# Editing an antibody Fv against a HicB-like antitoxin

The target was a HicB-like antitoxin domain-containing protein from Sphingomonadaceae.

Target sequence: MTHYIGVVHKDADSSYGIAFPDLPGCFSAGESLAELERNAIEALELFLDGEDVEAFPASDMTDIRAGLPEDDQGAMLMAVPFVRSGGRTVRVNFTVDAATLAAIDAAAKRRKLSRSAFLVSAAHNEMSGAH

Starting Fv: VH: DVQLQESGPSLVKPSQTLSLTCSVTGDSKYLDYLSWIRKFPGNRLEYMGFVGKGDLAFYNPSLKSRISITRDTSKNQYYLDLNSVTTEDTATYYCANPYLNYWGQGTLVTVSA VL: DIVLTQSPATLSVTPGNSVSLSCRASQSGIGVIHWYQQKSHESPRLLIKYNKILESGIPSRFSGSGSGTDFTLSINSVETEDFGMYFCQQVYLYHTTFGGGTKLEIK

A model of the two together, with the target as the first chain:
């Protein structure tokens, strides 16, 4: 189970916000710390959906704090778990003609999925008998 | 399938407030936050800011005194307000989530007397 | 604030040749670089995310590299469809900045 360190901030009368130094562009918010944590877990899942997680190594909390700009040194840090669906990701290769691959990629884009996520979803549907 | 479409005036007078709306259609659960980005004549891009869950907003420091980005989740709409505009605010304005590669078509706003 | 400097401002190339576009950050070790292409009358399009990850649907002739302050977008065997503007973008927490862009044009 991988934990990404989030930098938490809160304006005086506003929601809590969280951003992830190891995952630039991954943000979340919540009205309480408990809600923030739940929303942050979801944000990690959406951000990393269809991505090679090994491309996004998680830093430990000490390294995150040491690397924060001065303005952020007082921020609360939160370790947020990322739970891989279905277990360990492995890299596989297959051969397919170019026209079929283009159709696969077009279908994946319509569903806002990566090629890998689309193919896994399609395989699950076939294995469950959904046609 | 997320589609983004900007709407608002194409001409605004100096000192007025520029107000734009971004309408989101399709499966918006994949849209955690929405950004406004503008392109000036001369092809320079500027990231203006975003708003997202919990109405968390962040603004480019160069605009912070004049910008507001808000949303109405019941309408699936996001709003840009830019106060006290000048001719230097003439640009094509995009609503976007650039990391998910969702972009509106852009809308040209001209600021002139 | 981080400043991104792209060079050259304009790069003329004959189709079939390879090019490299430079993006230099004013500070090291902060954030990641994304690369966008924008053709005339189109919205920007994500090419490379997180320094080197090729976005789905982008041809493999595009690649990203670099670390620290120096980042590069490489295009092997430029095609006529590749001409247009290229922007780098640096992202750190809530802060994001675009570079000034490089225009890739036919020689």
């Amino acid at each position: 189970m991988t934990h990404y360190i989030g930098v938490v901030h809160k304006d005086a009368d506003s929601s809590y916000g969280i951003a992830f130094p190891d995952l630039p562009g991954c943000f979340s918010a919540g009205e309480s710390l408990a809600e923030l944590e739940r929303n942050a877990i979801e944000a990690l899942e959406l951000f990393l959906d269809g991505e090679d997680v090994e491309a996004f190594p998680a830093s430990d909390m000490t390294d995150i704090r040491a690397g924060l700009p001065e303005d952020d040194q007082g921020a609360m840090l939160m370790a947020v778990p990322f739970v891989r669906s279905g277990g360990r990701t492995v890299r596989v290769n297959f051969t397919v003609d170019a026209a079929t691959l283009a159709a696969i990629d077009a279908a994946a884009k319509r569903r806002k999925l990566s090629r890998s996520a689309f193919l896994v979803s399609a395989a699950h549907n076939e294995m469950s008998g959904a046609h | 399938d997320v589609q983004l479409q900007e709407s608002g005036p194409s001409l605004v007078k100096p000192s007025q407030t520029l107000s734009l709306t971004c309408s989101v259609t399709g499966d918006s659960k994949y849209l955690d936050y929405l950004s406004w980005i503008r392109k000036f004549p001369g092809n320079r891009l500027e990231y203006m800011g975003f708003v997202g869950k919990g109405d968390l907003a962040f603004y480019n420091p160069s605009l912070k005194s004049r910008i507001s980005i808000t949303r109405d989740t019941s309408k699936n709409q996001y709003y840009l307000d830019l106060n006290s505009v000048t001719t230097e605010d003439t640009a094509t304005y995009y609503c976007a989530n650039p990391y998910l590669n969702y972009w509106g078509q852009g809308t040209l706003v001209t600021v002139s007397a | 604030d981080i400043v991104l400097t792209q060079s050259p401002a304009t790069l003329s190339v004959t189709p079939g040749n390879s090019v490299s576009l430079s993006c230099r950050a004013s500070q090291s070790g902060i954030g990641v670089i994304h690369w966008y292409q924008q053709k005339s009358h189109e919205s920007p399009r994500l090419l490379i995310k997180y320094n080197k990850i090729l976005e789905s649907g982008i041809p493999s002739r595009f690649s990203g590299s670099g670390s620290g302050t120096d980042f590069t977008l490489s295009i092997n065997s430029v095609e006529t469809e590749d001409f247009g503007m290229y922007f780098c973008q640096q992202v750190y927490l809530y802060h994001t900045t675009f570079g000034g862009g490089t225009k890739l044009e036919i020689k």

Binder residues are marked VH or VL and numbered sequentially along each chain; unmarked residues belong to the target.

The starting Fv covered a strand surface that included H9, A19 and F27, and the loop around P24 and G25. Salt bridges joined VH K53 to E42 and VL K49 to E51. All structures and outcomes here were computed, and none was confirmed by experiment. Each variant was compared with the parent, the best design up to that point.

## VH Y33W+Y102H and VL S56D+L93V

This variant ranked lower than the parent. VH Y33 had rested on F27, and VL L93 against V7, A19 and P21, while the other edited positions had no stable contact. No reliable pose emerged. A bulkier ring or a shorter aliphatic side chain may have spoiled the fit.

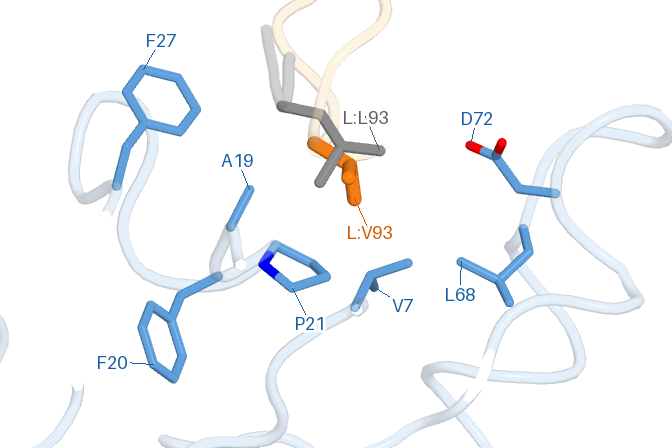
VL L93V near V7, A19 and P21, with the old side chain gray, the new one orange and target residues blue. Throughout, dashed lines are the polar contacts of just the one model drawn; the text goes by what most predictions agree on, which may be fewer bonds.

## VH K53N and VL Y94V

These edits were expected to hurt. Asparagine lacked the charge that had paired VH K53 with E42. Valine lacked both the ring VL Y94 had laid against H9, A19 and F27 and its hydrogen-bonding hydroxyl. The variant could not be placed with confidence, and either loss might explain why.

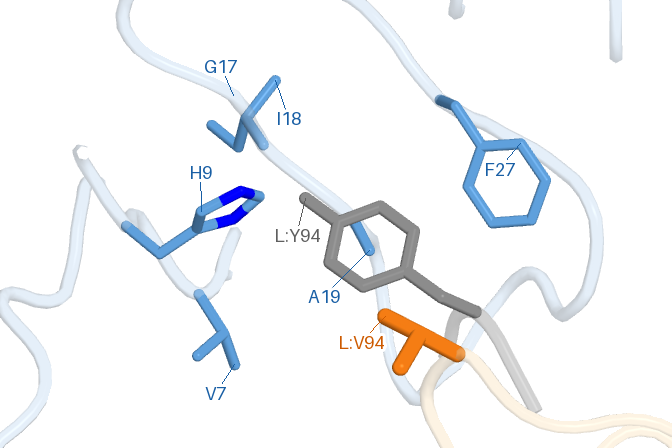
VL Y94V, overlaid on the parent's pose, beside H9, I18, A19 and F27.

## VL V91T

This edit left the ranking about level and was not kept. Valine had touched P24, whereas the similarly sized threonine touched F27, and VH L56 and VL Y94 picked up packing on A29 and I18, respectively. The position seemed to tolerate a small polar group.

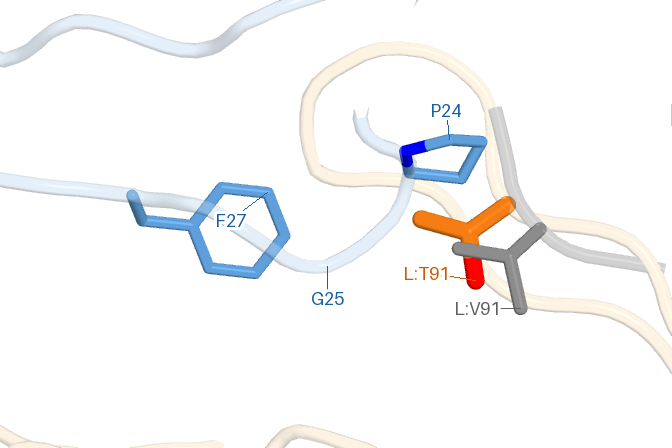
VL V91T beside P24, G25 and F27.

## VL V32L+Y94F

The pair ranked higher and became the parent. VL L32 kept the contact with P24. In CDR-L3, VL F94 gave up tyrosine's hydrogen bonds to H9 and the I18 backbone but lay against H9, G17, I18, A19 and F27. This largely nonpolar patch may suit a plain ring, although neither edit was tested alone.

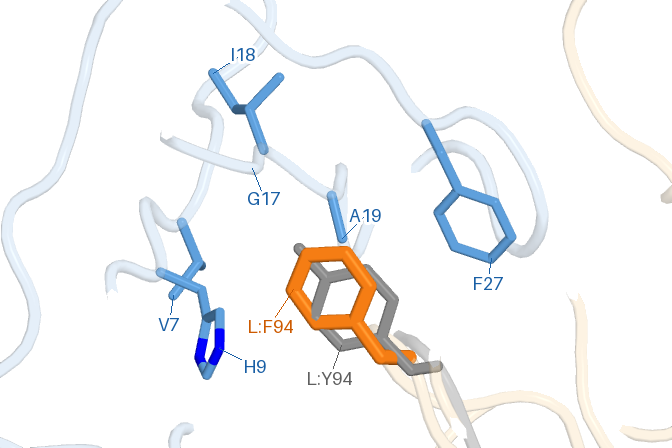
VL Y94F among H9, G17, I18, A19 and F27.

## VL L32I+Y92H+L93F+F94Y

This combination ranked far lower. It altered the side chains facing P24, P69 and the strand surface all at once, and no dependable pose remained. Phenylalanine may have been too bulky where VL L93 had met V7, A19 and P21, but the other edits could equally have contributed.

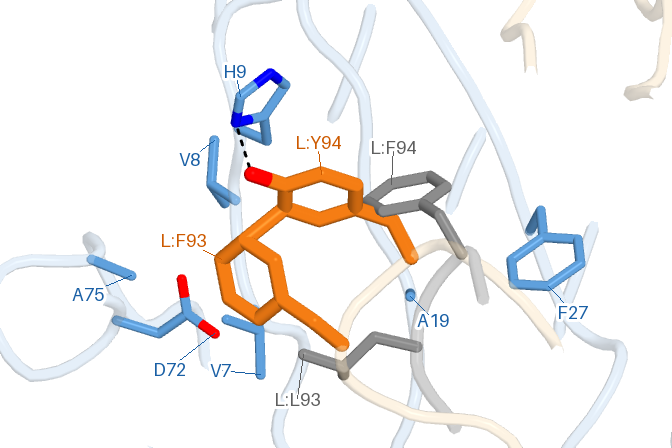
VL L93F+F94Y near V7, H9, A19 and F27.

## VH G52F

This edit was expected to help and was carried forward. Glycine in CDR-H2 had made no lasting contact, whereas phenylalanine lay across F27, S28 and A29. The pose shifted, and VH Y33 lost its packing on S28 and its hydrogen bonds to the S28 and A29 backbone. Covering the strand with a ring apparently outweighed those losses.

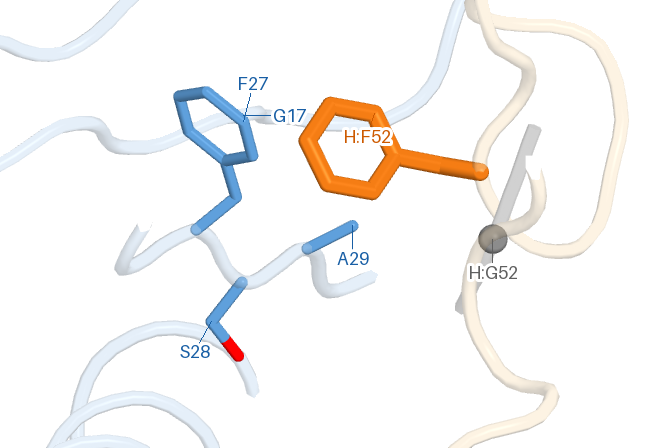
VH G52F beside F27, S28 and A29.

## VH F58Q and VL Y50F

Together these edits ranked lower. VH F58 had packed against H9, which glutamine only grazed. VL F50 kept P24 and F56 and added L23 and F47. Losing the ring beside H9 seemed the likelier cost, though the two effects were not separated.

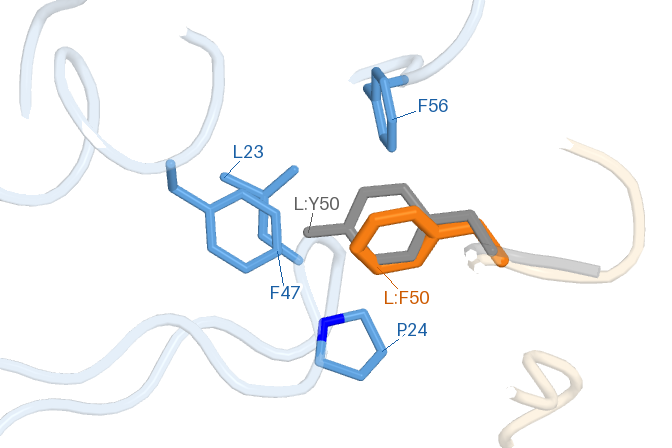
VL Y50F among L23, P24, F47 and F56.

## VH Y30K+D32K+D55G and VL V91T

This set ranked higher and replaced the parent. VH D32 had made no stable contact, but VH K32 formed a salt bridge with E42 and packed against E42 and L46. VH K30 gave up tyrosine's contact with L46, and VH G55 lost aspartate's hydrogen bond to the S15 backbone. VL T91 touched F27 as well as P24.

Swapping a negative charge for a positive one beside a glutamate was a plausible source of the gain, but no variant isolated it.

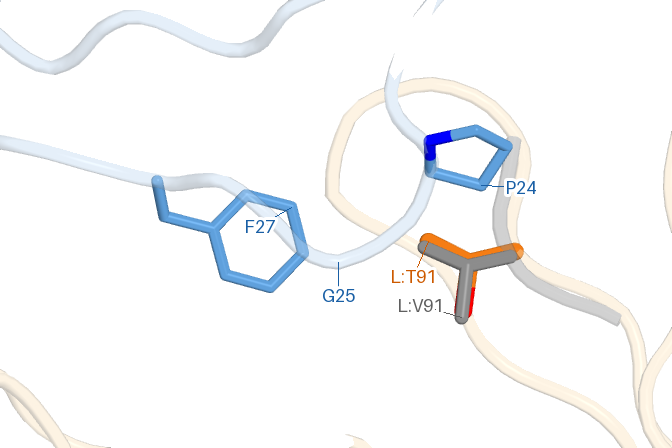
VL V91T with P24, G25 and F27.

## VH Y33R+F50W+F52D+Y99I

These edits were expected to hurt badly. VH Y33, VH F50 and VH F52 had all gathered around F27, while VH Y99 covered P24 and G25. The variant had no trustworthy pose, perhaps because charged groups fitted poorly into that aromatic cluster.

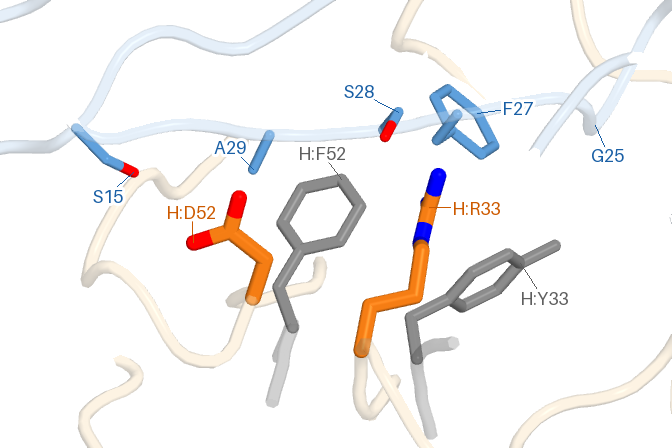
VH Y33R+F52D near G25, F27, S28 and A29.

## VH Y33R+F52Y

This pair also ranked far lower, again without a reliable pose. Arginine replaced a tyrosine that had packed on F27 and hydrogen-bonded to the G25 backbone. Its presence in both this variant and the preceding one made it a suspect, though the added hydroxyl on VH Y52 could also have mattered.

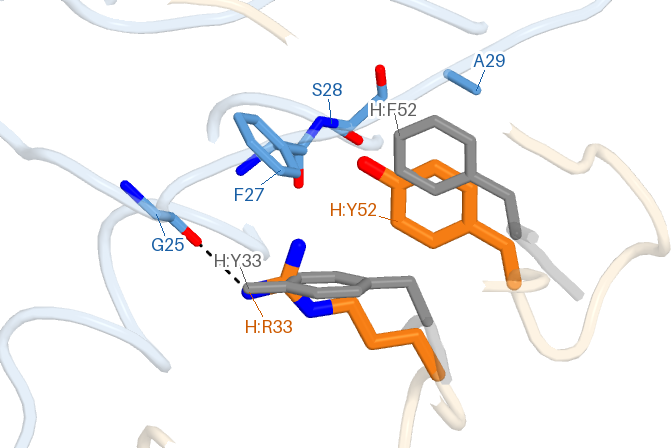
VH Y33R+F52Y near G25, F27, S28 and A29.

## VH Y33F

Removing this hydroxyl was expected to hurt. The ring still met F27, but the hydrogen bond to the G25 backbone disappeared. VH K32 also lost E42 and VH Y99 lost P24, while VH G54 and VH L56 gained contacts. The hydroxyl may therefore have helped position the surrounding interface.

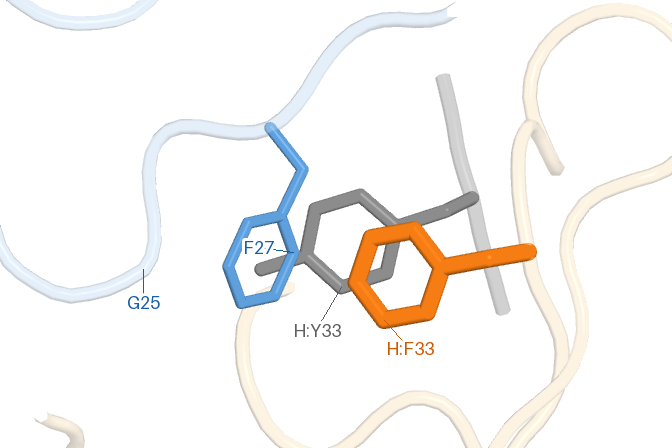
VH Y33F beside G25 and F27.

## VH F58W

Tryptophan here ranked lower. It did not maintain phenylalanine's contact with H9, and small packing gains elsewhere evidently did not compensate. Being aromatic seemed insufficient at this position, where a single ring probably fitted better.

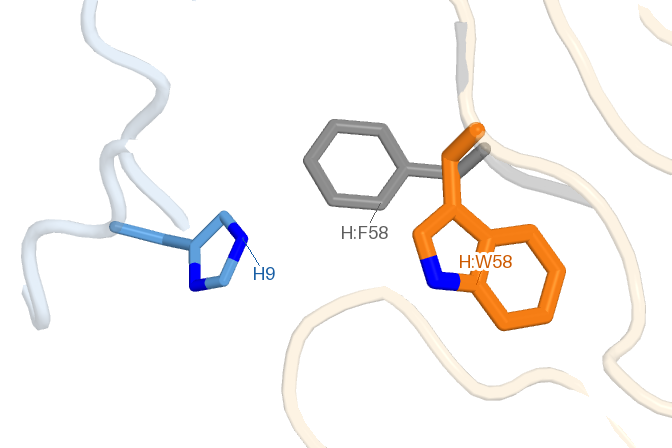
VH F58W beside H9.

## VL I30F

This variant ranked higher and became the parent. Isoleucine in CDR-L1 had not engaged the target consistently, but phenylalanine reached P21 and G67. Packing also appeared between VL L32 and D22, VL L93 and L68, and VH Y99 and F47. Aromatic faces pack well against proline, and the longer side chain probably widened the interface.

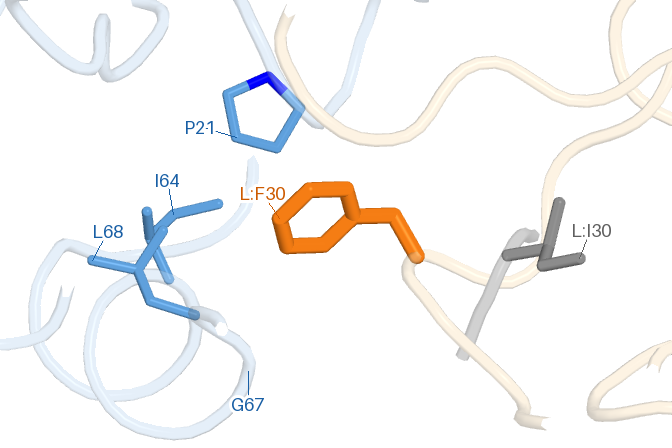
VL I30F near P21, I64, G67 and L68.

## VH Y99S and VL L93G

The two edits were expected to hurt severely. VH Y99 had covered P24, G25 and F47, and VL L93 had lain against V7, L68, P69 and D72. No convincing pose was found, presumably because serine and glycine left those surfaces uncovered.

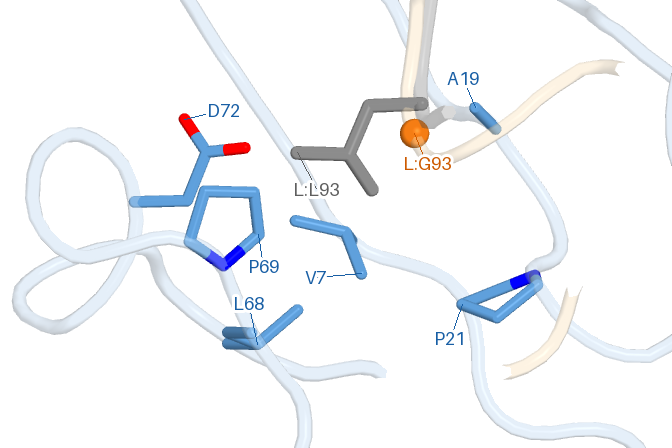
VL L93G near V7, L68, P69 and D72.

## VH L56F

This single edit ranked far lower. Leucine had only brushed S14 through G17 and A29, whereas phenylalanine packed against H9, Y16, G17 and A29, and VH K32 lost its packing on E42. The contacts did not explain so large a drop. Touching more of the target was no guarantee of a better prediction.

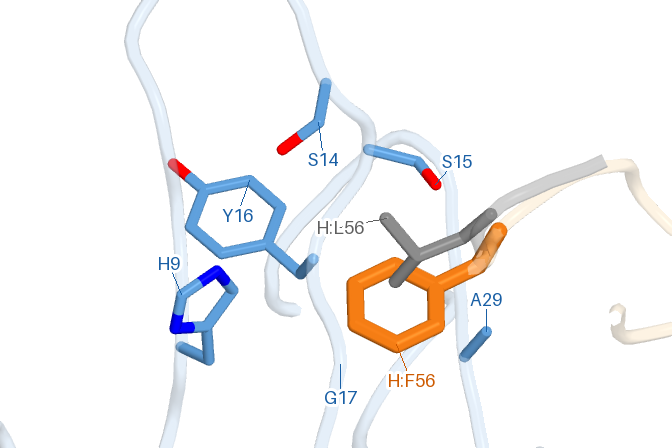
VH L56F among H9, Y16, G17 and A29.

## VH F58Y+Y99F

This pair was expected to help and was kept. VH Y58 retained its packing against H9 and added a hydrogen bond to it. In CDR-H3, VH F99 covered P24, G25 and F47 just as tyrosine had, while VH K32 lost packing on E42 but kept the salt bridge. The new hydrogen bond, a less polar ring near F47, or both may have been responsible.

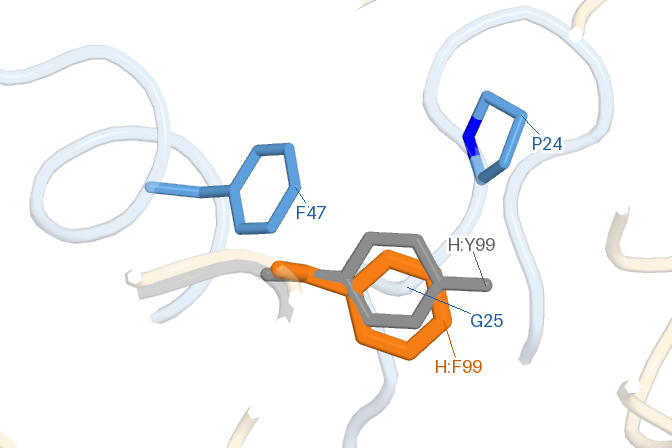
VH Y99F beside P24, G25 and F47.

## The resulting design

The last variant was the best overall, ranking far higher than the start with a confidently predicted interface. It carried VH Y30K+D32K+G52F+D55G+F58Y+Y99F and VL I30F+V32L+V91T+Y94F.

Final Fv: VH: DVQLQESGPSLVKPSQTLSLTCSVTGDSKKLKYLSWIRKFPGNRLEYMGFVFKGGLAYYNPSLKSRISITRDTSKNQYYLDLNSVTTEDTATYYCANPFLNYWGQGTLVTVSA VL: DIVLTQSPATLSVTPGNSVSLSCRASQSGFGLIHWYQQKSHESPRLLIKYNKILESGIPSRFSGSGSGTDFTLSINSVETEDFGMYFCQQTYLFHTTFGGGTKLEIK

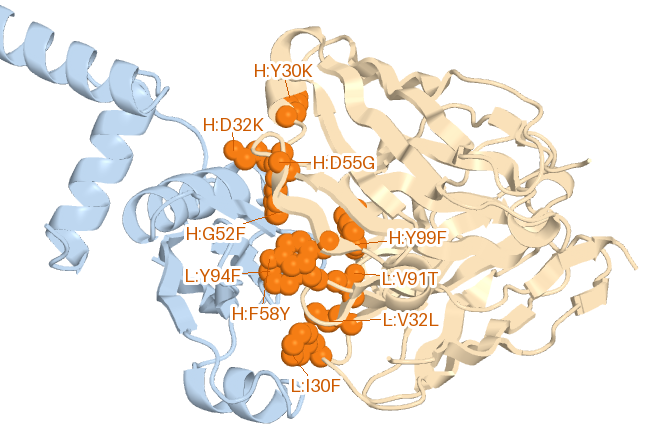
The final complex, with the target pale blue, the binder pale orange and side chains that differ from the start as orange spheres.

## What this target wants from a binder

The predictions favored an aromatic cluster around F27, built from VH Y33, VH F50, VH F52 and VL F94. Single edits gave the clearest support for phenylalanine at VH 52 along the strand, phenylalanine at VL 30 beside P21, and tyrosine at VH 33, whose hydroxyl reached the G25 backbone.

The favored design also covered the P24 loop with VH F99, VL L32 and VL Y50, set VL L93 against V7 and L68, and offered H9 a hydrogen-bonding ring at VH 58. Lysines at VH 32 and VL 49 met E42 and E51. These preferences were less certain, resting mainly on combined edits or contacts alone.

The predictions disfavored tryptophan at VH 58 and phenylalanine at VH 56. They also went against combinations that put charge into the F27 cluster or shrank the side chains at VH 99, VL 93 or VL 94 to small ones.